Antibody variants against a phosphate ABC transporter substrate-binding protein

The target is a phosphate ABC transporter substrate-binding protein from Nitrosomonadales, or possibly one domain of it: MMKLKLKLLSALLALVIGEAHAENVVVIGHAGLSKLNANTVQRIFTGKIIEIDGMHVTAVNHKAGALRDRFLQHYLNQKDDKYTAYWTVRRFIGKGIPPKELSSAAEVINFVQTTPGAIGYIDENELKPDLNVVSR

The starting binder is an antibody Fv: VH: EVQLVQSGAEVKKPGASVKVSCKASGYNSTSSLTHWVRQAPGQGLEWIGYIVMLLNFATYARKFQGRVTMTADTSTSTVYMELSSLRSEDTAVYYCARLYQTSQGDDNYWGQGTLVTVSS VL: DVQVTQSPSSLSASVGDRVTITCRSSQSLLRSGGINLLSWYLHKPGKAPQLLIYEASNRASGVPDRFSGSGSGTDFTLTISSLQPEDFATYYCQQILNGNITFGQGTKVEIK

The predicted pose of the binder on its target:
Amino acid sequence: MMKLKLKLLSALLALVIGEAHAENVVVIGHAGLSKLNANTVQRIFTGKIIEIDGMHVTAVNHKAGALRDRFLQHYLNQKDDKYTAYWTVRRFIGKGIPPKELSSAAEVINFVQTTPGAIGYIDENELKPDLNVVSR
Amino acid sequence: EVQLVQSGAEVKKPGASVKVSCKASGYNSTSSLTHWVRQAPGQGLEWIGYIVMLLNFATYARKFQGRVTMTADTSTSTVYMELSSLRSEDTAVYYCARLYQTSQGDDNYWGQGTLVTVSS
Amino acid sequence: DVQVTQSPSSLSASVGDRVTITCRSSQSLLRSGGINLLSWYLHKPGKAPQLLIYEASNRASGVPDRFSGSGSGTDFTLTISSLQPEDFATYYCQQILNGNITFGQGTKVEIK
Repeated sequence: MMKLKLKLLSALLALVIGEAHAENVVVIGHAGLSKLNANTVQRIFTGKIIEIDGMHVTAVNHKAGALRDRFLQHYLNQKDDKYTAYWTVRRFIGKGIPPKELSSAAEVINFVQTTPGAIGYIDENELKPDLNVVSR
Repeated sequence: EVQLVQSGAEVKKPGASVKVSCKASGYNSTSSLTHWVRQAPGQGLEWIGYIVMLLNFATYARKFQGRVTMTADTSTSTVYMELSSLRSEDTAVYYCARLYQTSQGDDNYWGQGTLVTVSS
Repeated sequence: DVQVTQSPSSLSASVGDRVTITCRSSQSLLRSGGINLLSWYLHKPGKAPQLLIYEASNRASGVPDRFSGSGSGTDFTLTISSLQPEDFATYYCQQILNGNITFGQGTKVEIK
């Protein structure tokens, strides 16, 4: 009687813990890219870093939307309008072009897996076992 | 649709300043560059500079450095161009514009123009 | 500063004529990625300028296909294949290099 109640309590705690991560943004990279700290991710997505360990990096964004807003808030502490303004000026003065915009997690995953040096982001609930997570 | 509506014509004396406004109506994008361009009588188009409202950031053509100031009011979606130490050769039609940029769109919107006349 | 020079300064033409205007830049306008930072505008008295061509060769939205742009680096051309009555105007090339804009002196296209 007492052993069964302890097993049920442990199972309830595990279920509560397992639900905490449904809304997190994860940064994924092409196979072989190393873990990146948040500052490095920020500098990649603002065009200040274009190369890691001798490999050219290619960042991709989602089109405007909730996932992109969460990414920009977490990694850049910026709203999308300011991020767009930053790139508008940077492109105009010849300091780079903004990351390509893709429409879905499937497109981001495909691009990242097929393009050497590619870096993108997805919702954690889209994560697959074969993806290289480079930042959380 | 974006429209750029400018303030009305002005007559100024040499040495004065003029401040021309440009209000975006309809859909408003504060992240875009708003350029200022003028045309004096019998002359070609001349670029003055641009401002990005959201960044509070402006860049001026070398010829106008020290005489031009661009400012913005995000609450009214309005940018301003102030030209000081006016001369007779500053007589022109002044335009605000969103000029064409690559990749994101084809914004090409001009204000109706503001005639500034500088005479004694 | 980058200079852009148009030729000719004016021309007379008839409806249906082929018109060619050239623009030469003092520095290359070709940036990385193969993009030429040159635009063409049409301007009529009392009206705001109208964009015709961007990035040397791309027609702006709503611009008729009789307008075409060509060239790369320092030498650029605007061609009007068959001049129409509404095309009598002054044409300007415009460069953007390092965030600095310069317009050409203009080419006035007049009715013969």

Heavy-chain residues carry the prefix H:, light-chain residues L:, and target residues no prefix. Numbering is sequential along each chain. All structures and binding outcomes here are computational estimates, and none has been measured.

The site is a largely helical stretch of the target from Asp81 to Ile93. In the starting model, H:Leu54 lies against Asp81 and Lys82, while H:Ser31 and H:Leu55 meet Ala85. Further along, H:Ser103 hydrogen-bonds to Arg91, and H:Leu33, H:His35, H:Tyr50, L:Ile96 and L:Ile101 gather around Phe92. Each variant is made from the best design so far, the incumbent, and compared with it.

1. With glutamate in place of H:Leu54, predicted binding strength is lower than for the starting design. The leucine rests against Asp81 and Lys82, whereas the variant cannot be placed reliably on the target. Glutamate could in principle pair with Lys82, but its length or repulsion from Asp81 may outweigh that.

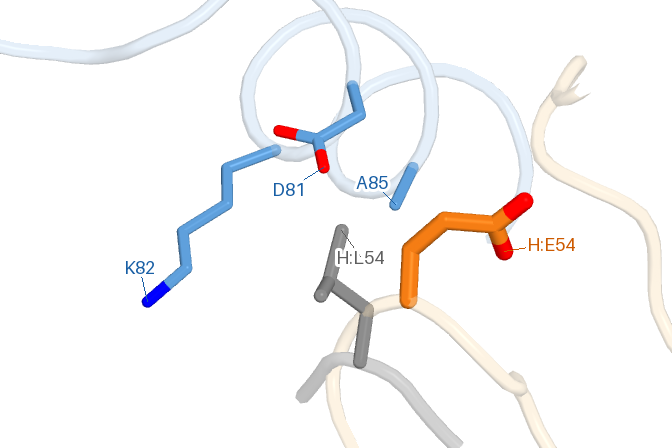
Glutamate in place of H:Leu54 near Asp81, Lys82 and Ala85, with the old side chain gray, the new one orange and target residues blue. Here and below, any dashes link polar atoms that lie close in one sampled model; the text counts only contacts that most of the models share.

2. With alanine in place of H:Leu54, the modelled interaction is greatly strengthened. Alanine still touches Asp81, though in this model it no longer reaches Lys82. A likely reading is that this charged patch accommodates a methyl group more easily than a longer side chain, whether oily or acidic. The variant becomes the incumbent.

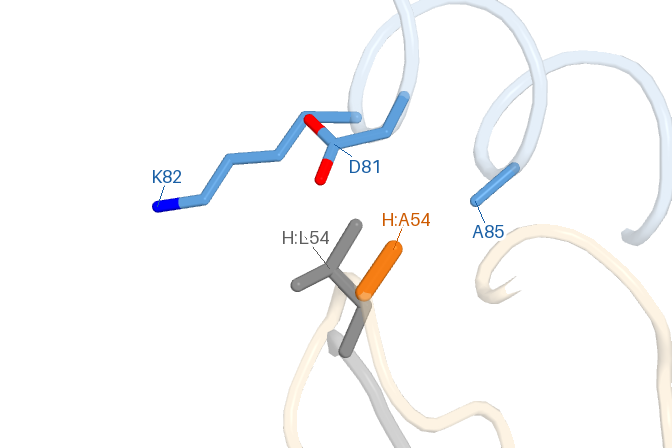
Alanine in place of H:Leu54, with Asp81, Lys82 and Ala85.

3. With glutamine in place of H:Leu33, predicted recognition of the target is poorer. Both side chains contact Thr88 and Phe92, and the variant even adds a contact between L:Ile35 and Ile97 in a target loop. The cost is probably chemical: a polar amide gives up water to sit beside a phenyl ring, where leucine is naturally at ease. Leucine stays.

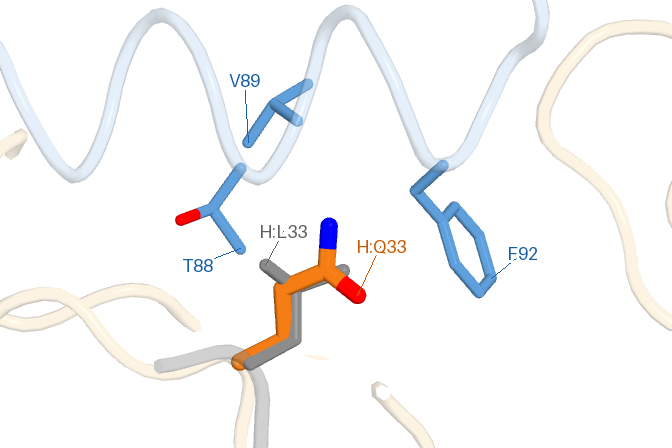
Glutamine in place of H:Leu33, with Thr88, Val89 and Phe92.

4. Set glutamate in place of H:Thr102 against the incumbent, and the variant is predicted to bind tighter. Threonine simply leans on Arg91, while the glutamate hydrogen-bonds to it through its own backbone. Elsewhere, H:Gln101 gains a hydrogen bond to the backbone of Thr88, and L:Gly99 gains one with Phe92, backbone to backbone. The benefit may come from better-seated loops as well as from a negative charge near arginine. The mutation is carried forward.

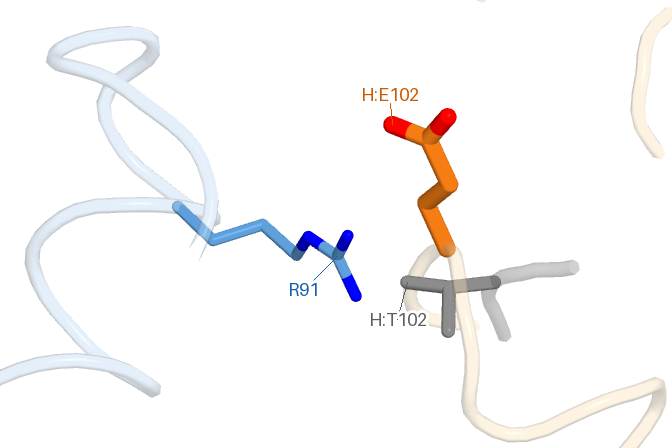
Glutamate in place of H:Thr102, with Arg91.

5. Carrying leucine in place of H:Val52 and arginine in place of L:Asn98, the binder is expected to bind far worse than the incumbent. The valine fits against Ala85 and Val89, and the asparagine only grazes Phe92, Ile93 and Gly94. No dependable model of the new complex emerges. Leucine may crowd the helix, but its effect cannot be separated from that of the arginine, and neither is kept.

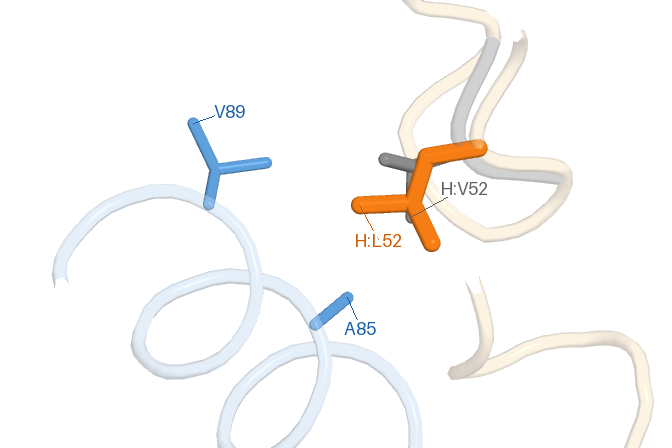
Leucine in place of H:Val52, with Ala85 and Val89.

6. With glycine in place of H:Ser31 and proline in place of H:Leu33, computed binding strength is far below the incumbent's. The serine hydrogen-bonds to the backbone of Asp81, touches Thr84 and Ala85, and bonds to Thr88 through its own backbone. The leucine covers Thr88 and Phe92. How the variant would sit is uncertain. Glycine loosens a backbone and proline constrains it, so either could disturb this first heavy-chain loop, and both are dropped.

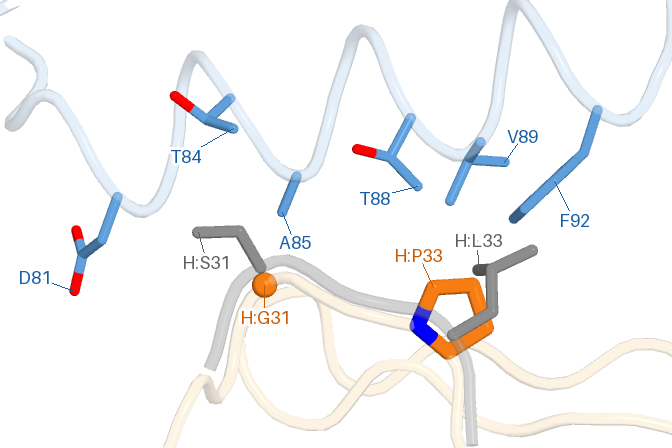
Glycine in place of H:Ser31 and proline in place of H:Leu33, with Asp81, Thr84, Ala85, Thr88, Val89 and Phe92.

7. With glycine in place of H:Ser103, the predicted interaction is strengthened. The serine's hydrogen bond to Arg91 disappears and glycine hardly reaches that residue, so the local contacts do not explain the gain. One possibility is that a more flexible loop lets the neighbouring H:Glu102 approach Arg91 more favorably. This variant takes over as the incumbent.

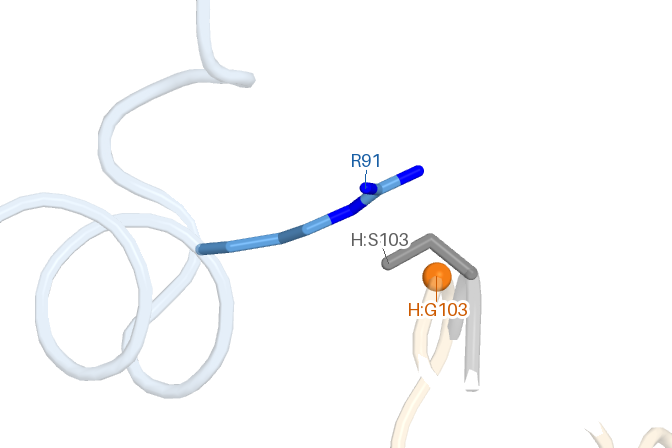
Glycine in place of H:Ser103, with Arg91.

8. With tryptophan in place of L:Asn98, modelled recognition is poorer. Asparagine brushes Phe92 and Ile93, whereas tryptophan settles against Gly94. Glycine offers little surface to a large indole ring, so the new contact may not repay the cost of accommodating it. Asparagine is retained.

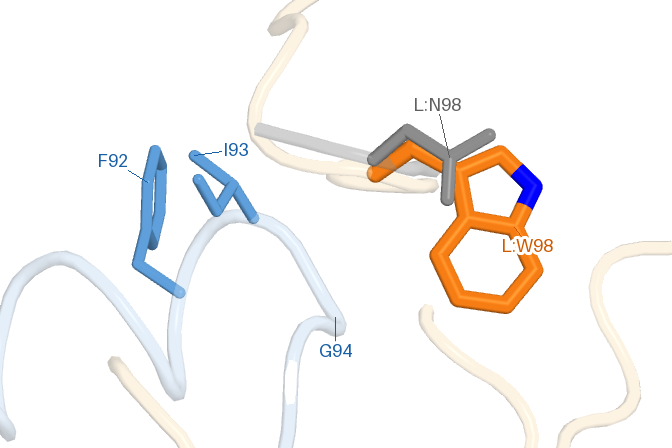
Tryptophan in place of L:Asn98, with Phe92, Ile93 and Gly94.

9. Compare histidine in place of H:Leu33, plus asparagine in place of H:Gln101, with the incumbent: the variant is predicted to bind much more weakly. Both original residues touch Phe92. The leucine also contacts Thr88, and the glutamine hydrogen-bonds to that residue's backbone. The variant finds no convincing position on the target. Histidine is more polar than leucine, and asparagine may be too short for the hydrogen bond, but the loss cannot be assigned to either. The incumbent stands.

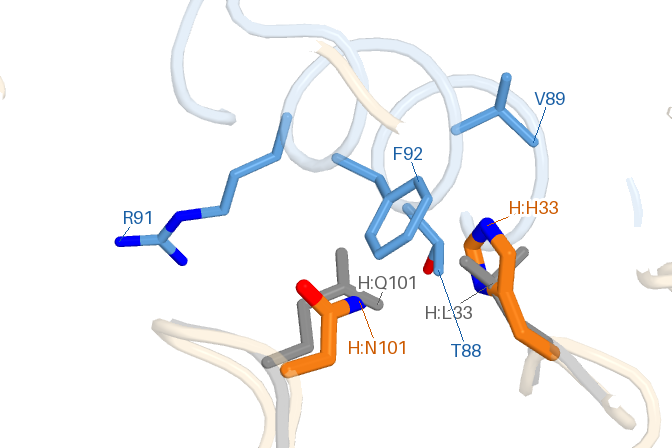
Histidine in place of H:Leu33 and asparagine in place of H:Gln101, with Thr88, Val89, Arg91 and Phe92.

10. Carrying leucine in place of L:Gly99, the binder is computed to bind far worse. Glycine comes close enough to Phe92 for their backbones to hydrogen-bond, while the leucine variant yields no trustworthy arrangement. That close approach may leave no room for a side chain, or may need a backbone shape that glycine adopts most easily. Glycine stays.

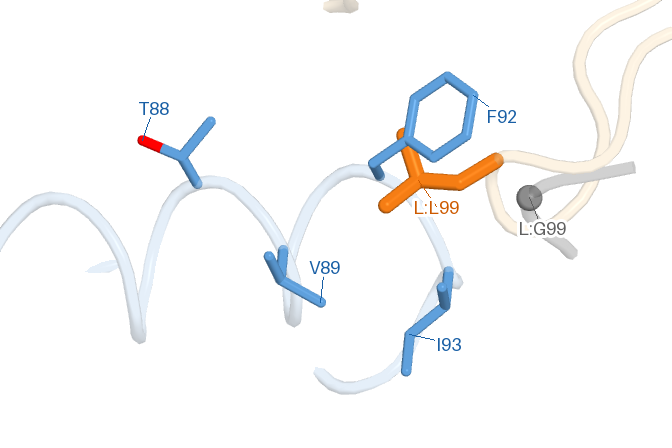
Leucine in place of L:Gly99, laid onto the earlier design's pose, with Thr88, Val89, Phe92 and Ile93.

11. With glutamine in place of L:Arg31, predicted binding strength seems about level with the incumbent's. Neither residue keeps a consistent contact with the target, which probably explains the tolerance. The hydrogen bond from H:Ser31 to the Asp81 backbone is lost without evident cost. With no clear gain, the mutation is not adopted.

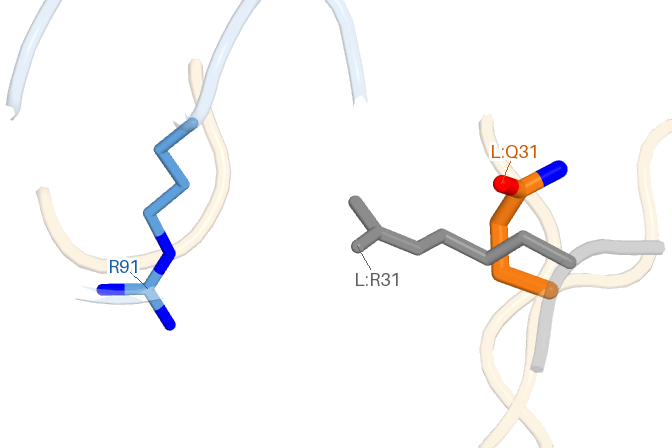
Glutamine in place of L:Arg31, with the target's Arg91.

12. With proline in place of L:Gly99, the modelled interaction is weakened. Proline touches Ile93, but the backbone hydrogen bond with Phe92 is gone. Proline has no amide hydrogen and restricts the loop's shape, and its nonpolar contact appears to be an inadequate substitute. The incumbent is unchanged.

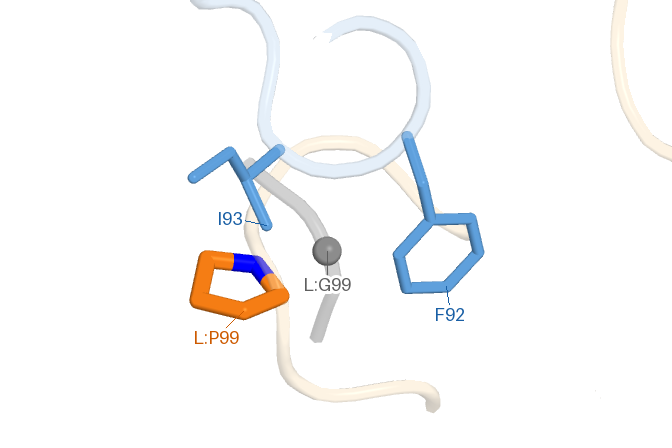
Proline in place of L:Gly99, with Phe92 and Ile93.

13. With phenylalanine in place of H:Leu33, predicted recognition is far poorer. The ring keeps the contacts with Thr88 and Phe92 and adds Val89. However, H:Ser31 loses its hydrogen bonds to Asp81 and Thr88, and H:His35 loses contact with Phe92. The larger side chain seems to gain its own contact by pushing its neighbours off the target. Leucine remains.

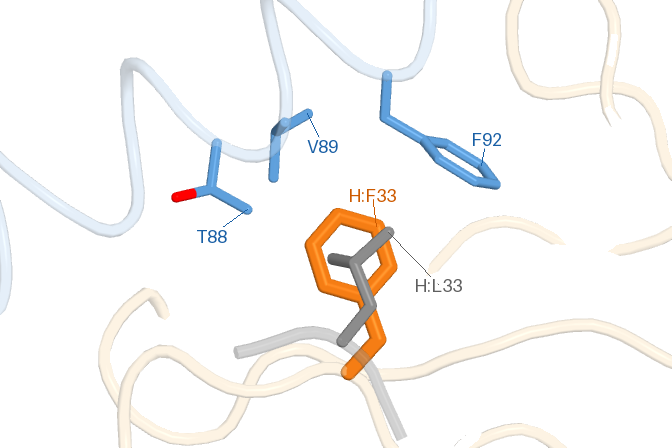
Phenylalanine in place of H:Leu33, with Thr88, Val89 and Phe92.

14. Weigh phenylalanine in place of L:Gly99 against the incumbent, and the variant is expected to bind far more weakly. Like proline, it exchanges the backbone bond with Phe92 for contact with Ile93. The incumbent's salt bridge between H:Glu102 and Arg91 is also lost. Together with the leucine and proline results, this suggests that a close backbone approach matters more here than added hydrophobic surface. Glycine is kept.

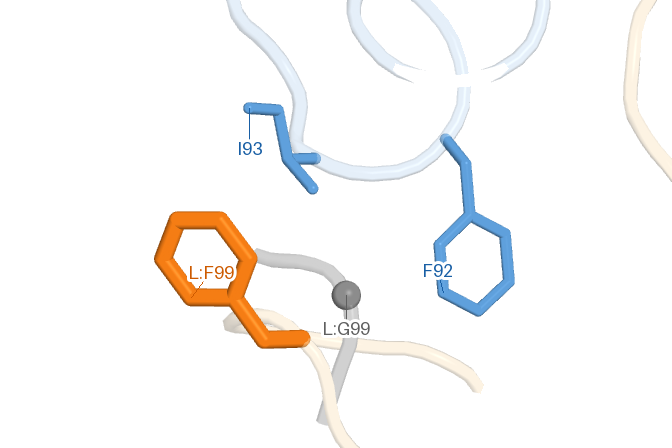
Phenylalanine in place of L:Gly99, with Phe92 and Ile93.

15. Carrying valine in place of H:Thr30 and serine in place of L:Ile96, the binder is predicted to bind better than the incumbent. Valine rests against Asp81, which threonine only skims, while serine largely gives up the isoleucine's contact with Phe92. Closer packing at Asp81 or less crowding around Phe92 could be responsible, but neither mutation is tested alone. Both are carried forward.

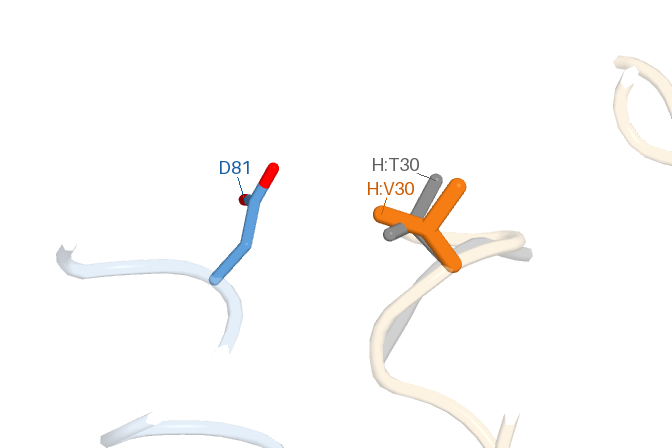
Valine in place of H:Thr30, with Asp81.

16. With methionine in place of H:Ser31 and phenylalanine in place of L:Ile101, computed binding strength is far lower than for the incumbent. The serine hydrogen-bonds to the Asp81 backbone and lies against Thr84 and Ala85, and the isoleucine contacts Phe92. The variant's placement is unresolved. Both mutations add bulk where the partners already meet, and methionine also removes a hydroxyl, so either could spoil the fit. Neither is kept.

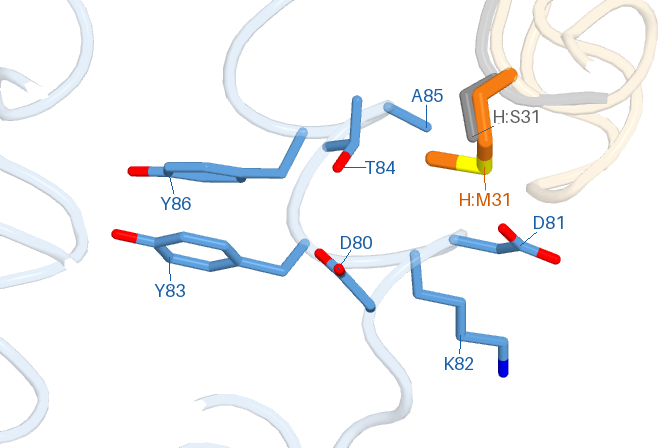
Methionine in place of H:Ser31, laid onto the earlier design's pose, with target residues Asp80 to Tyr86.

The best design overall is variant 15, which is predicted to bind far better than the start and has a confidently modelled interface. It carries H:Val30, H:Ala54, H:Glu102, H:Gly103 and L:Ser96.

Its sequence is: VH: EVQLVQSGAEVKKPGASVKVSCKASGYNSVSSLTHWVRQAPGQGLEWIGYIVMALNFATYARKFQGRVTMTADTSTSTVYMELSSLRSEDTAVYYCARLYQEGQGDDNYWGQGTLVTVSS VL: DVQVTQSPSSLSASVGDRVTITCRSSQSLLRSGGINLLSWYLHKPGKAPQLLIYEASNRASGVPDRFSGSGSGTDFTLTISSLQPEDFATYYCQQSLNGNITFGQGTKVEIK

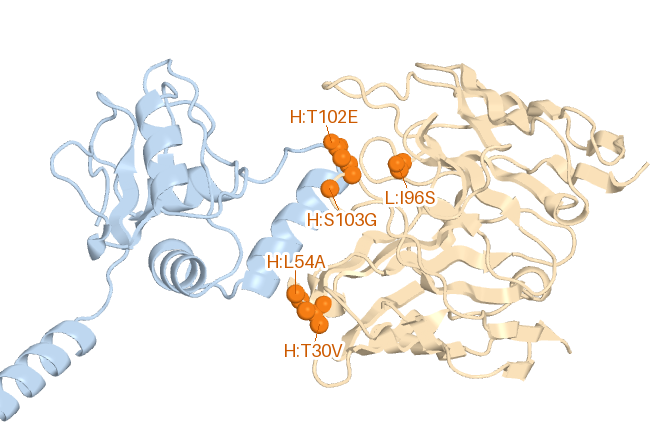
The whole final complex, with the target pale blue, the binder pale orange and the side chains that differ from the start as orange spheres.

The predictions favor a binder that surrounds Phe92 without crowding it, using H:Leu33, H:His35, H:Tyr50, H:Gln101 and L:Ile101. At H:33, a medium aliphatic side chain is preferred to a polar amide or an aromatic ring. Hydrogen bonds to the target's backbone accompany this packing, from glutamine at H:101 to Thr88 and from glycine at L:99 to Phe92. Beside Arg91, the favored pair is glutamate at H:102, which forms the salt bridge, and glycine at H:103.

Along the helix from Asp81 to Val89, the models favor alanine at H:54 and retain the compact H:Ser31 and H:Val52, with H:Leu55 and H:Phe57 supplying further nonpolar contact. The evidence for H:Ser31, H:Val52, H:Gln101 and L:Ile101 comes only from paired mutations, and H:Val30 and L:Ser96 are likewise supported only together. The predictions argue against long side chains at H:54, tryptophan at L:98, and proline or bulky residues at L:99. Above all, they disfavor extra hydrophobic contact that comes at the expense of the backbone hydrogen bonds.